# Nanobody variants against a pyridoxamine 5'-phosphate oxidase domain protein

The target is a bacterial pyridoxamine 5'-phosphate oxidase N-terminal domain-containing protein.

Target sequence: MSDLKHRIYAMGKELQLMNVATVSPDNKPRVRYVAGKMDQELNLRFSTHLSSPKIGHLKANPVVSVTLGASHPGSPQWLQVEGRAEIMTSKEEREAFWFDALGAYFKGPDDPVYCIVLIRPTRIELGSIENPQPEVWQ

Starting nanobody, numbered sequentially rather than by an antibody scheme: EVQLVESGGGLVQPGRSLTLSCAASGFTISNNVVGWYRQAPGKQRELVAAIRGGTLRYADSVKGRFTISRDNAKNSIYLQMNSLRPEDTALYYCAADPFGLALFSYWGQGTQVTVSS

The two are predicted to dock like this:
């Protein structure tokens, strides 16, 4: 249990490309690239614009699916995450996530359109080329 | 090999102007979000200016004094710095973001700008 949690965290802890799938109001799957990372509790965070269509999707249905941890076609392992999203607009969350490269996209951590999406996992699968069955954290 | 090489830094008096250049090789800047960042001693690195598609963004502290531009044929970006102040003293970095997600993958080594009497 704690070994699997540490291995999952090691794969997700650095800012990286993630795919986040949402359900649109007309029940269609919608997926996009985002840049995000995982904390020691295995929660995922990424920043986005409050007016983005994904925010509307998440307000209506917070259930998400995420892939991360594979950087190229030969990557030996990957993560598939099921979870629930929460839109964070507090000063504390925005400042804590802020990094200097975001300055190209937002005026600063106090920009009113800057928000954080927090994803709380309900299930994480650690897949690998070596094992036909994923290891599951729940 | 992917490189960003800054040039044009130096020591200048307050009120003067300076032009920074950044030459890119190994990739095409027109497909990237590009920008200039700076880091003063003891401070965190901060955005100075960025080009995202047809949109220009400037830090409030440099608006009206600095101009970012891009020359796609020369695969280069520039920062024209007018009315320089001592607080503009910093190491200036050129950066490129190929995905537009603030995952800036390419950074130069920086060029020093020092503004003093």
């Amino acid at each position: 249990m704690s070994d699997l949690k540490h291995r999952i965290y090691a794969m997700g802890k650095e800012l990286q490309l993630m795919n986040v799938a949402t359900v649109s109001p007309d029940n269609k799957p919608r997926v996009r690239y985002v840049a995000g990372k995982m904390d020691q509790e295995l929660n995922l965070r990424f920043s986005t614009h409050l007016s983005s269509p994904k925010i509307g999707h998440l307000k209506a249905n917070p259930v998400v699916s995420v892939t991360l941890g594979a950087s190229h076609p030969g990557s030996p392992q990957w993560l598939q995450v099921e979870g629930r999203a929460e839109i964070m607009t507090s000063k504390e969350e925005r400042e804590a996530f802020w990094f200097d490269a975001l300055g190209a996209y937002f005026k600063g951590p106090d920009d009113p359109v800057y928000c954080i999406v927090l994803i709380r996992p309900t299930r994480i699968e650690l897949g690998s080329i070596e094992n036909p069955q994923p290891e599951v954290w729940q | 090999e992917v490189q960003l090489v800054e040039s044009g830094g130096g020591l200048v008096q307050p009120g003067r102007s300076l032009t920074l250049s950044c030459a890119a090789s190994g990739f095409t800047i027109s497909n990237n979000v590009v920008g200039w960042y700076r880091q003063a001693p003891g401070k965190q690195r901060e955005l100075v200016a960025a080009i995202r598609g047809g949109t220009l963004r400037y830090a409030d502290s440099v608006k009206g004094r600095f101009t970012i531009s891009r020359d796609n044929a020369k695969n280069s970006i520039y920062l024209q710095m007018n009315s320089l102040r001592p607080e503009d003293t910093a190491l200036y970095y050129c950066a490129a973001d190929p995905f537009g997600l603030a995952l800036f993958s390419y950074w130069g080594q920086g060029t020093q700008v020092t503004v003093s009497s």

All structures and binding outcomes described here are computed predictions, and none comes from an experiment.

## Round 1: Arg52Ile

Arg52, in the binder's CDR2, rests against target Tyr105 and is replaced by isoleucine. The mutation is predicted to impair binding. The variant cannot be placed reliably on the target, so contacts offer no explanation, although a branched, nonpolar side chain may be a poor match here. The starting sequence remains the working design.

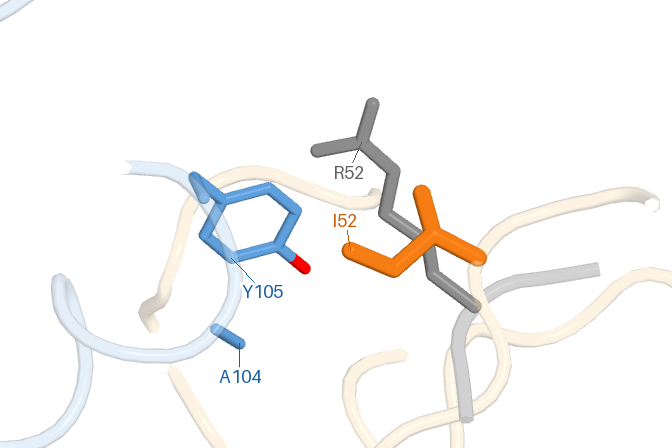
Arg52Ile near target Ala104 and Tyr105, with the old side chain in gray, the new one in orange and target residues in blue. The close-ups each come from a single predicted structure, whose polar contacts are dashed; only those that persist from model to model count as bonds in the text.

## Round 2: Arg57Tyr

Tyrosine replaces Arg57, a CDR2 residue that touches target Ala104. Computed binding goes up sharply, and Arg57Tyr enters the working design.

Tyr57 lies against both Gly103 and Ala104 of the target helix, where the small residues plausibly leave room for a flat ring. Elsewhere, binder Leu47 gains contact with target Asp100, and binder Phe99 with target Tyr33. Framework Tyr37 loses its hold on target Ala101, and framework Arg45 no longer presses against Asp100, so the benefit may partly reflect a shift in how the nanobody sits.

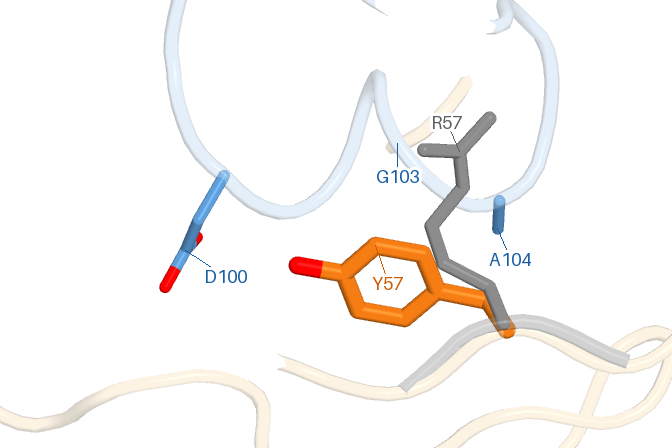
Arg57Tyr with target Asp100, Gly103 and Ala104, the old binder superimposed on the new pose.

## Round 3: Asp97Leu and Phe104Met

In CDR3, Asp97, which hydrogen-bonds to target Tyr105, becomes leucine, and Phe104, which contacts target Ala101, becomes methionine. The pair is expected to reduce affinity greatly and is not kept. No dependable model of the complex emerges. Leucine cannot supply the hydrogen bond and methionine lacks the ring, but this round cannot separate their effects.

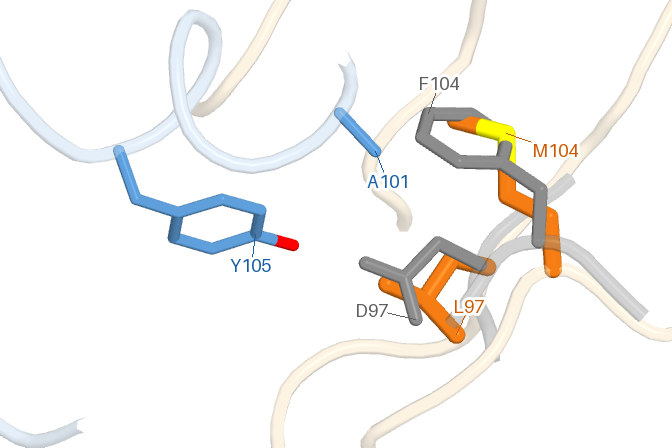
Phe104Met and Asp97Leu with target Ala101 and Tyr105, the variant superimposed on the earlier design's pose.

## Round 4: Val33Trp and Tyr57His

Tryptophan replaces CDR1 Val33, which touches target Tyr105, while histidine replaces binder Tyr57 over target Gly103 and Ala104. Predicted binding is greatly reduced, and the working design stands. The variant's placement is uncertain. Tryptophan may crowd Tyr105, or histidine may cover the helix less well, but neither mutation is tested alone.

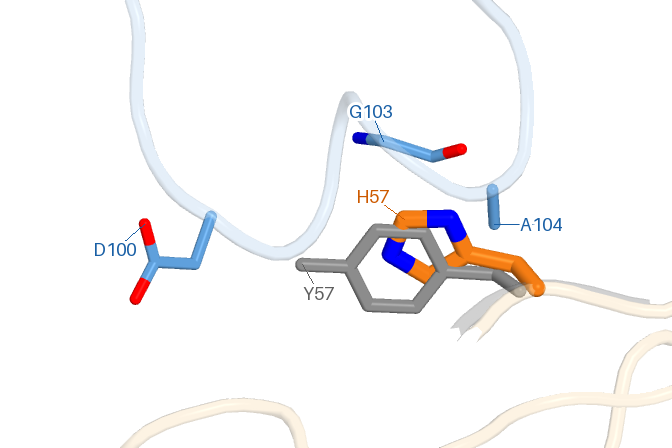
Tyr57His beside target Asp100, Gly103 and Ala104.

## Round 5: Arg52Asp

In the working design, Arg52 now hydrogen-bonds to the backbone of target Ala104 as well as touching Tyr105. Changing it to aspartate is predicted to be very harmful, so arginine stays. There is no trustworthy pose to inspect. One possible reason is that a carboxylate cannot donate a hydrogen bond and would sit unfavorably beside a backbone carbonyl.

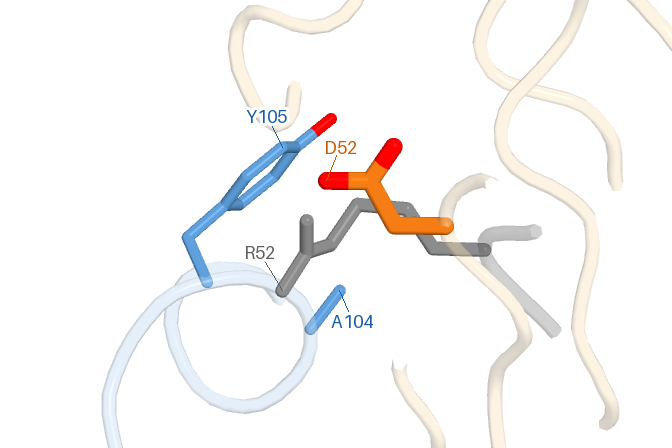
Arg52Asp beside target Ala104 and Tyr105.

## Round 6: Leu101Val

Binder Leu101, in CDR3, meets Tyr33 and Val34 on a target strand and is shortened to valine. This is predicted to improve binding, and the mutation is carried forward. Val101 keeps those neighbors and also reaches target Ala35, which suggests that a more compact side chain lets the loop settle closer to the strand.

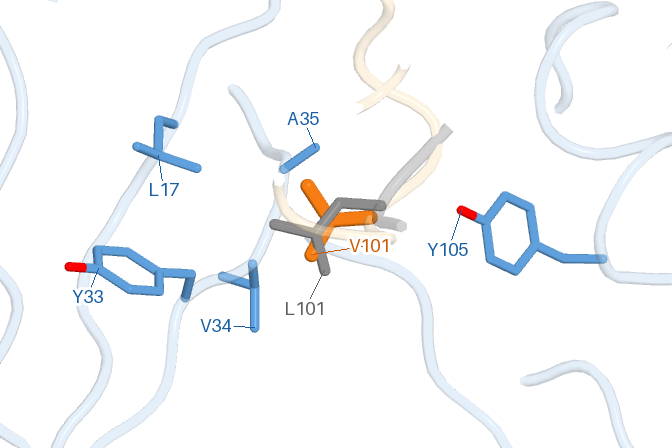
Leu101Val among target Leu17, Tyr33, Val34, Ala35 and Tyr105.

## Round 7: Tyr57Arg and Ala102Gly

Binder Tyr57, over target Gly103 and Ala104, returns to arginine. Glycine also replaces CDR3 Ala102, which nestles among target Phe99, Ala101, Leu102 and Tyr105. Computed binding goes down steeply, and both mutations are dropped.

Arg57 still reaches the same helix residues, but Gly102 only grazes the site that alanine filled. Binder Leu47 gains contact with target Gly103 while losing a backbone hydrogen bond to target Asp100. The missing ring and the missing methyl group may both contribute.

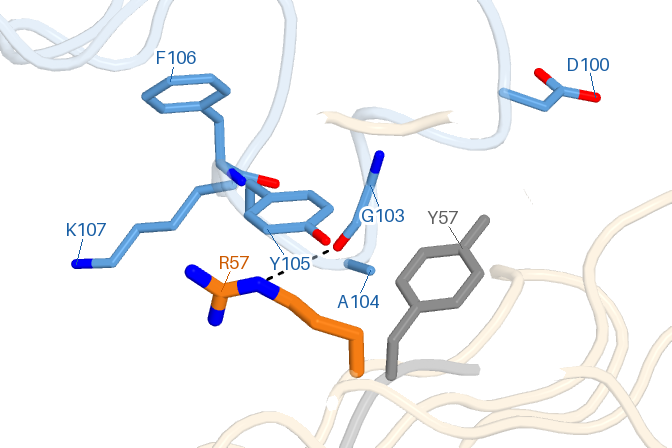
Tyr57Arg with target Asp100 and Gly103 through Lys107.

## Round 8: Tyr57Arg and Gly100Thr

Arginine again replaces Tyr57 over the target helix, this time with threonine in place of CDR3 Gly100, which only brushes target Tyr105. The combination is predicted to impair binding severely and is set aside.

Thr100 makes fuller contact with Tyr105 and Arg57 still touches target Gly103 and Ala104, but the bond from binder Leu47 to target Asp100 again disappears. As the shared mutation, Tyr57Arg is the likely cause, in keeping with round 2. The effect of threonine alone is unknown.

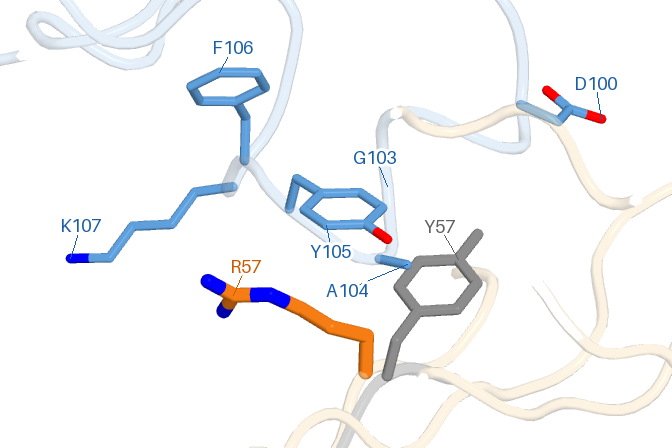
Tyr57Arg near target Asp100, Gly103, Ala104, Tyr105, Phe106 and Lys107.

## Round 9: Tyr57Asn

Binder Tyr57, against target Gly103 and Ala104, changes to asparagine. Predicted binding is reduced, and tyrosine is retained. Asn57 touches the same residues, so its partners alone do not explain the difference. A small amide probably covers less of the helix than a broad ring does.

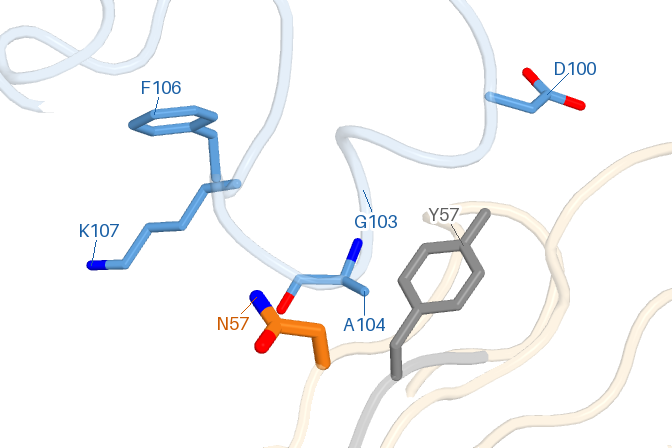
Tyr57Asn with target Asp100, Gly103, Ala104, Phe106 and Lys107.

## Round 10: Phe104Met

CDR3 Phe104, which leans on target Ala101, now becomes methionine on its own. The mutation is expected to reduce affinity substantially and is discarded. Met104 finds no lasting contact with the target, and binder Leu47 loses its backbone bond to target Asp100. The rigid ring seems to hold a position that a flexible chain cannot. This mutation could account for much of the loss in round 3, leaving the cost of Asp97Leu unresolved.

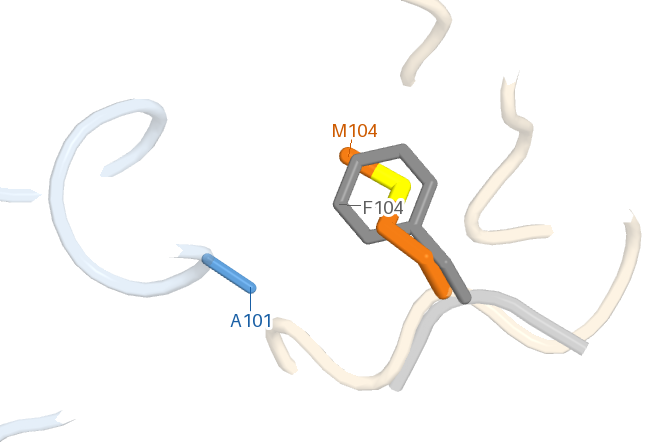
Phe104Met beside target Ala101.

## Round 11: Phe99Tyr and Leu103Arg

In CDR3, tyrosine replaces Phe99, which contacts target Leu17 and Tyr33, and arginine replaces Leu103, which lies along target Leu15, Gln16 and Leu17. Together they are predicted to be harmful, and neither is adopted. Tyr99 preserves the old contacts, whereas Arg103 keeps only Gln16. A charged side chain plausibly suits the target's leucines poorly, though the added hydroxyl at binder position 99 may also carry a cost.

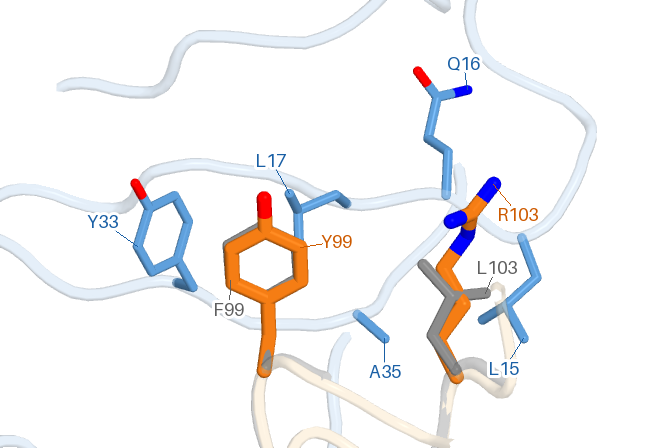
Leu103Arg and Phe99Tyr with target Leu15, Gln16, Leu17, Tyr33 and Ala35.

## Round 12: Tyr57Ile

Isoleucine takes the place of binder Tyr57 on target Gly103 and Ala104. Computed binding goes down by a wide margin, leaving the working design as it is. Ile57 reaches only Ala104, and binder Leu47 loses its bond to target Asp100, although binder Asp97 gains packing against target Tyr105. Hydrophobicity alone appears insufficient at position 57, perhaps because a branched chain cannot lie flat along the helix.

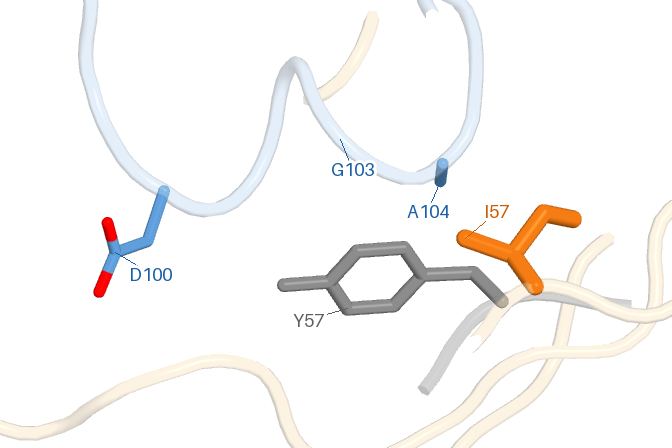
Tyr57Ile beside target Asp100, Gly103 and Ala104.

## Round 13: Val33Trp and Phe99Arg

Binder Val33, next to target Tyr105, becomes tryptophan, and binder Phe99, against target Leu17 and Tyr33, becomes arginine. Predicted binding is strongly reduced, and the pair is rejected. The modelled complex is too uncertain to interpret. Both variants containing Trp33 behave this way, which hints at limited space beside Tyr105, but each carries a second mutation that could be responsible.

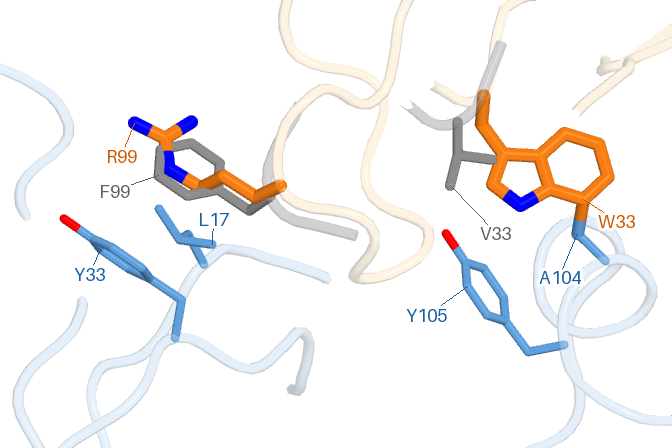
Phe99Arg and Val33Trp with target Leu17, Tyr33, Ala104 and Tyr105.

## Round 14: Phe99Asn and Leu103Tyr

Asparagine replaces binder Phe99, which touches target Leu17 and Tyr33, and tyrosine replaces binder Leu103, which spans target Leu15 to Leu17. The pair is expected to enhance affinity, and both mutations join the working design.

Tyr103 retains contact with Leu15, Gln16 and Leu17. Asn99 keeps only Tyr33, and binder Val101 loses touch with target Ala35, so the contacts do not readily explain the gain. Tyrosine may cover its patch more fully than leucine, but neither mutation can be credited separately.

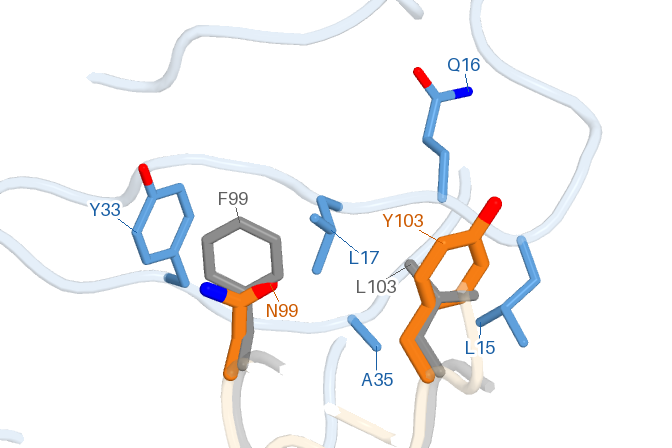
Leu103Tyr and Phe99Asn with target Leu15, Gln16, Leu17, Tyr33 and Ala35.

## Round 15: Arg52Asn

Binder Arg52, bonded to the backbone of target Ala104 and resting on Tyr105, changes to asparagine. Predicted binding is essentially unchanged, and the working design keeps arginine. Asn52 preserves the hydrogen bond but gives up Tyr105, while binder Val101 loses contact with target Tyr33. Alongside the isoleucine and aspartate results, this suggests that donating a hydrogen bond matters more here than length or positive charge.

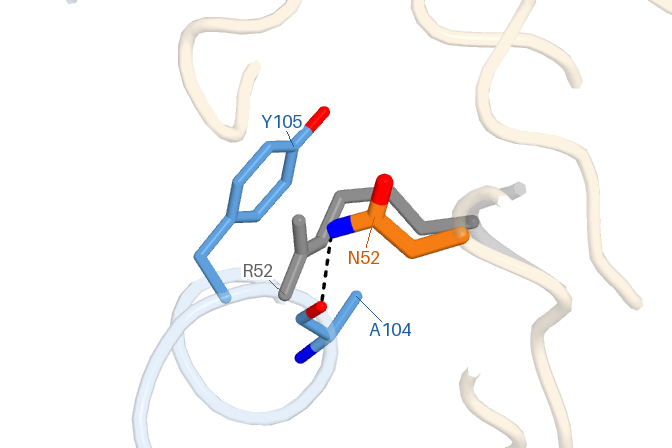
Arg52Asn beside target Ala104 and Tyr105.

## Round 16: Arg52Ala and Asn99Tyr

Alanine replaces binder Arg52, which engages target Ala104 and Tyr105, and tyrosine replaces binder Asn99, which touches target Tyr33. These mutations are predicted to impair binding greatly and are not kept. Ala52 loses the hydrogen bond and scarcely reaches Ala104, while Tyr99 contacts both Leu17 and Tyr33 of the target. Loss of the donor fits the other results at position 52, although Tyr99 also appears in round 11 and may share responsibility.

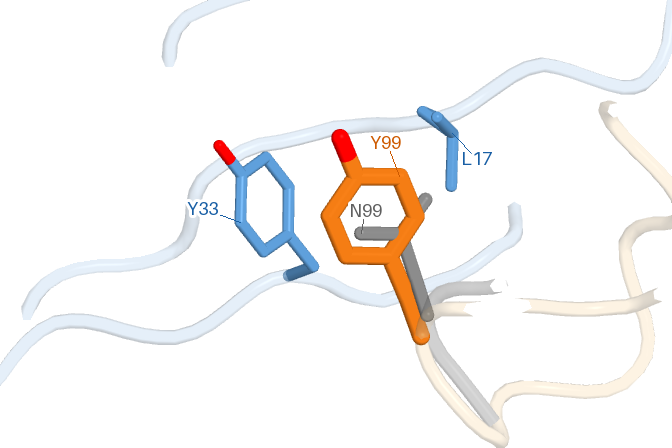
Asn99Tyr beside target Leu17 and Tyr33.

## The design with Arg57Tyr, Phe99Asn, Leu101Val and Leu103Tyr

The working design from round 14 ranks highest in the series. Its interface is modelled with confidence, and its predicted binding is greatly improved over the start.

Final sequence: EVQLVESGGGLVQPGRSLTLSCAASGFTISNNVVGWYRQAPGKQRELVAAIRGGTLYYADSVKGRFTISRDNAKNSIYLQMNSLRPEDTALYYCAADPNGVAYFSYWGQGTQVTVSS

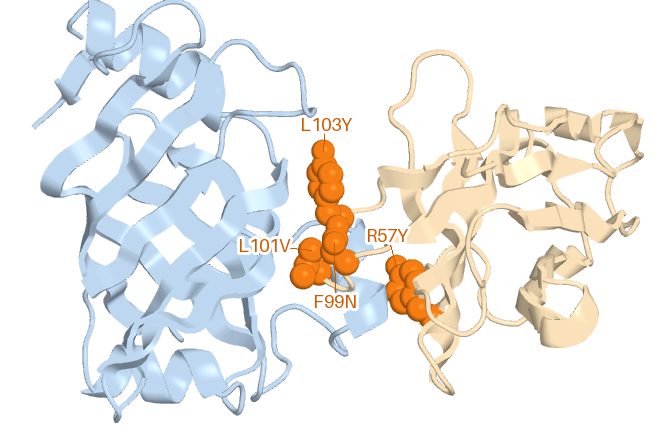
The whole final complex, with the target in pale blue, the binder in pale orange and side chains that differ from the start as orange spheres.

The predictions favor a binder that covers both the target helix from Asp100 to Tyr105 and the surface formed by Leu15 to Leu17 and Tyr33 to Ala35. Against the helix, the clearest preferences are for aromatic rings: binder Tyr57 over target Gly103 and Ala104, and binder Phe104 on target Ala101. Binder position 52 appears to need a hydrogen-bond donor, with arginine and asparagine serving about equally. Binder Val33, Asp97 and Ala102 surround target Tyr105 and seem worth preserving, though they are changed only in pairs. Loss of the backbone bond from framework Leu47 to target Asp100 accompanies several large drops in computed binding.

On the strand side, the predictions favor a compact valine at binder position 101, and Tyr103 together with Asn99. They disfavor arginine, asparagine or isoleucine at binder position 57, isoleucine or aspartate at 52, and methionine at 104. Paired mutations give less certain warnings against bulk at 33, alanine at 52, glycine at 102 and arginine at 103.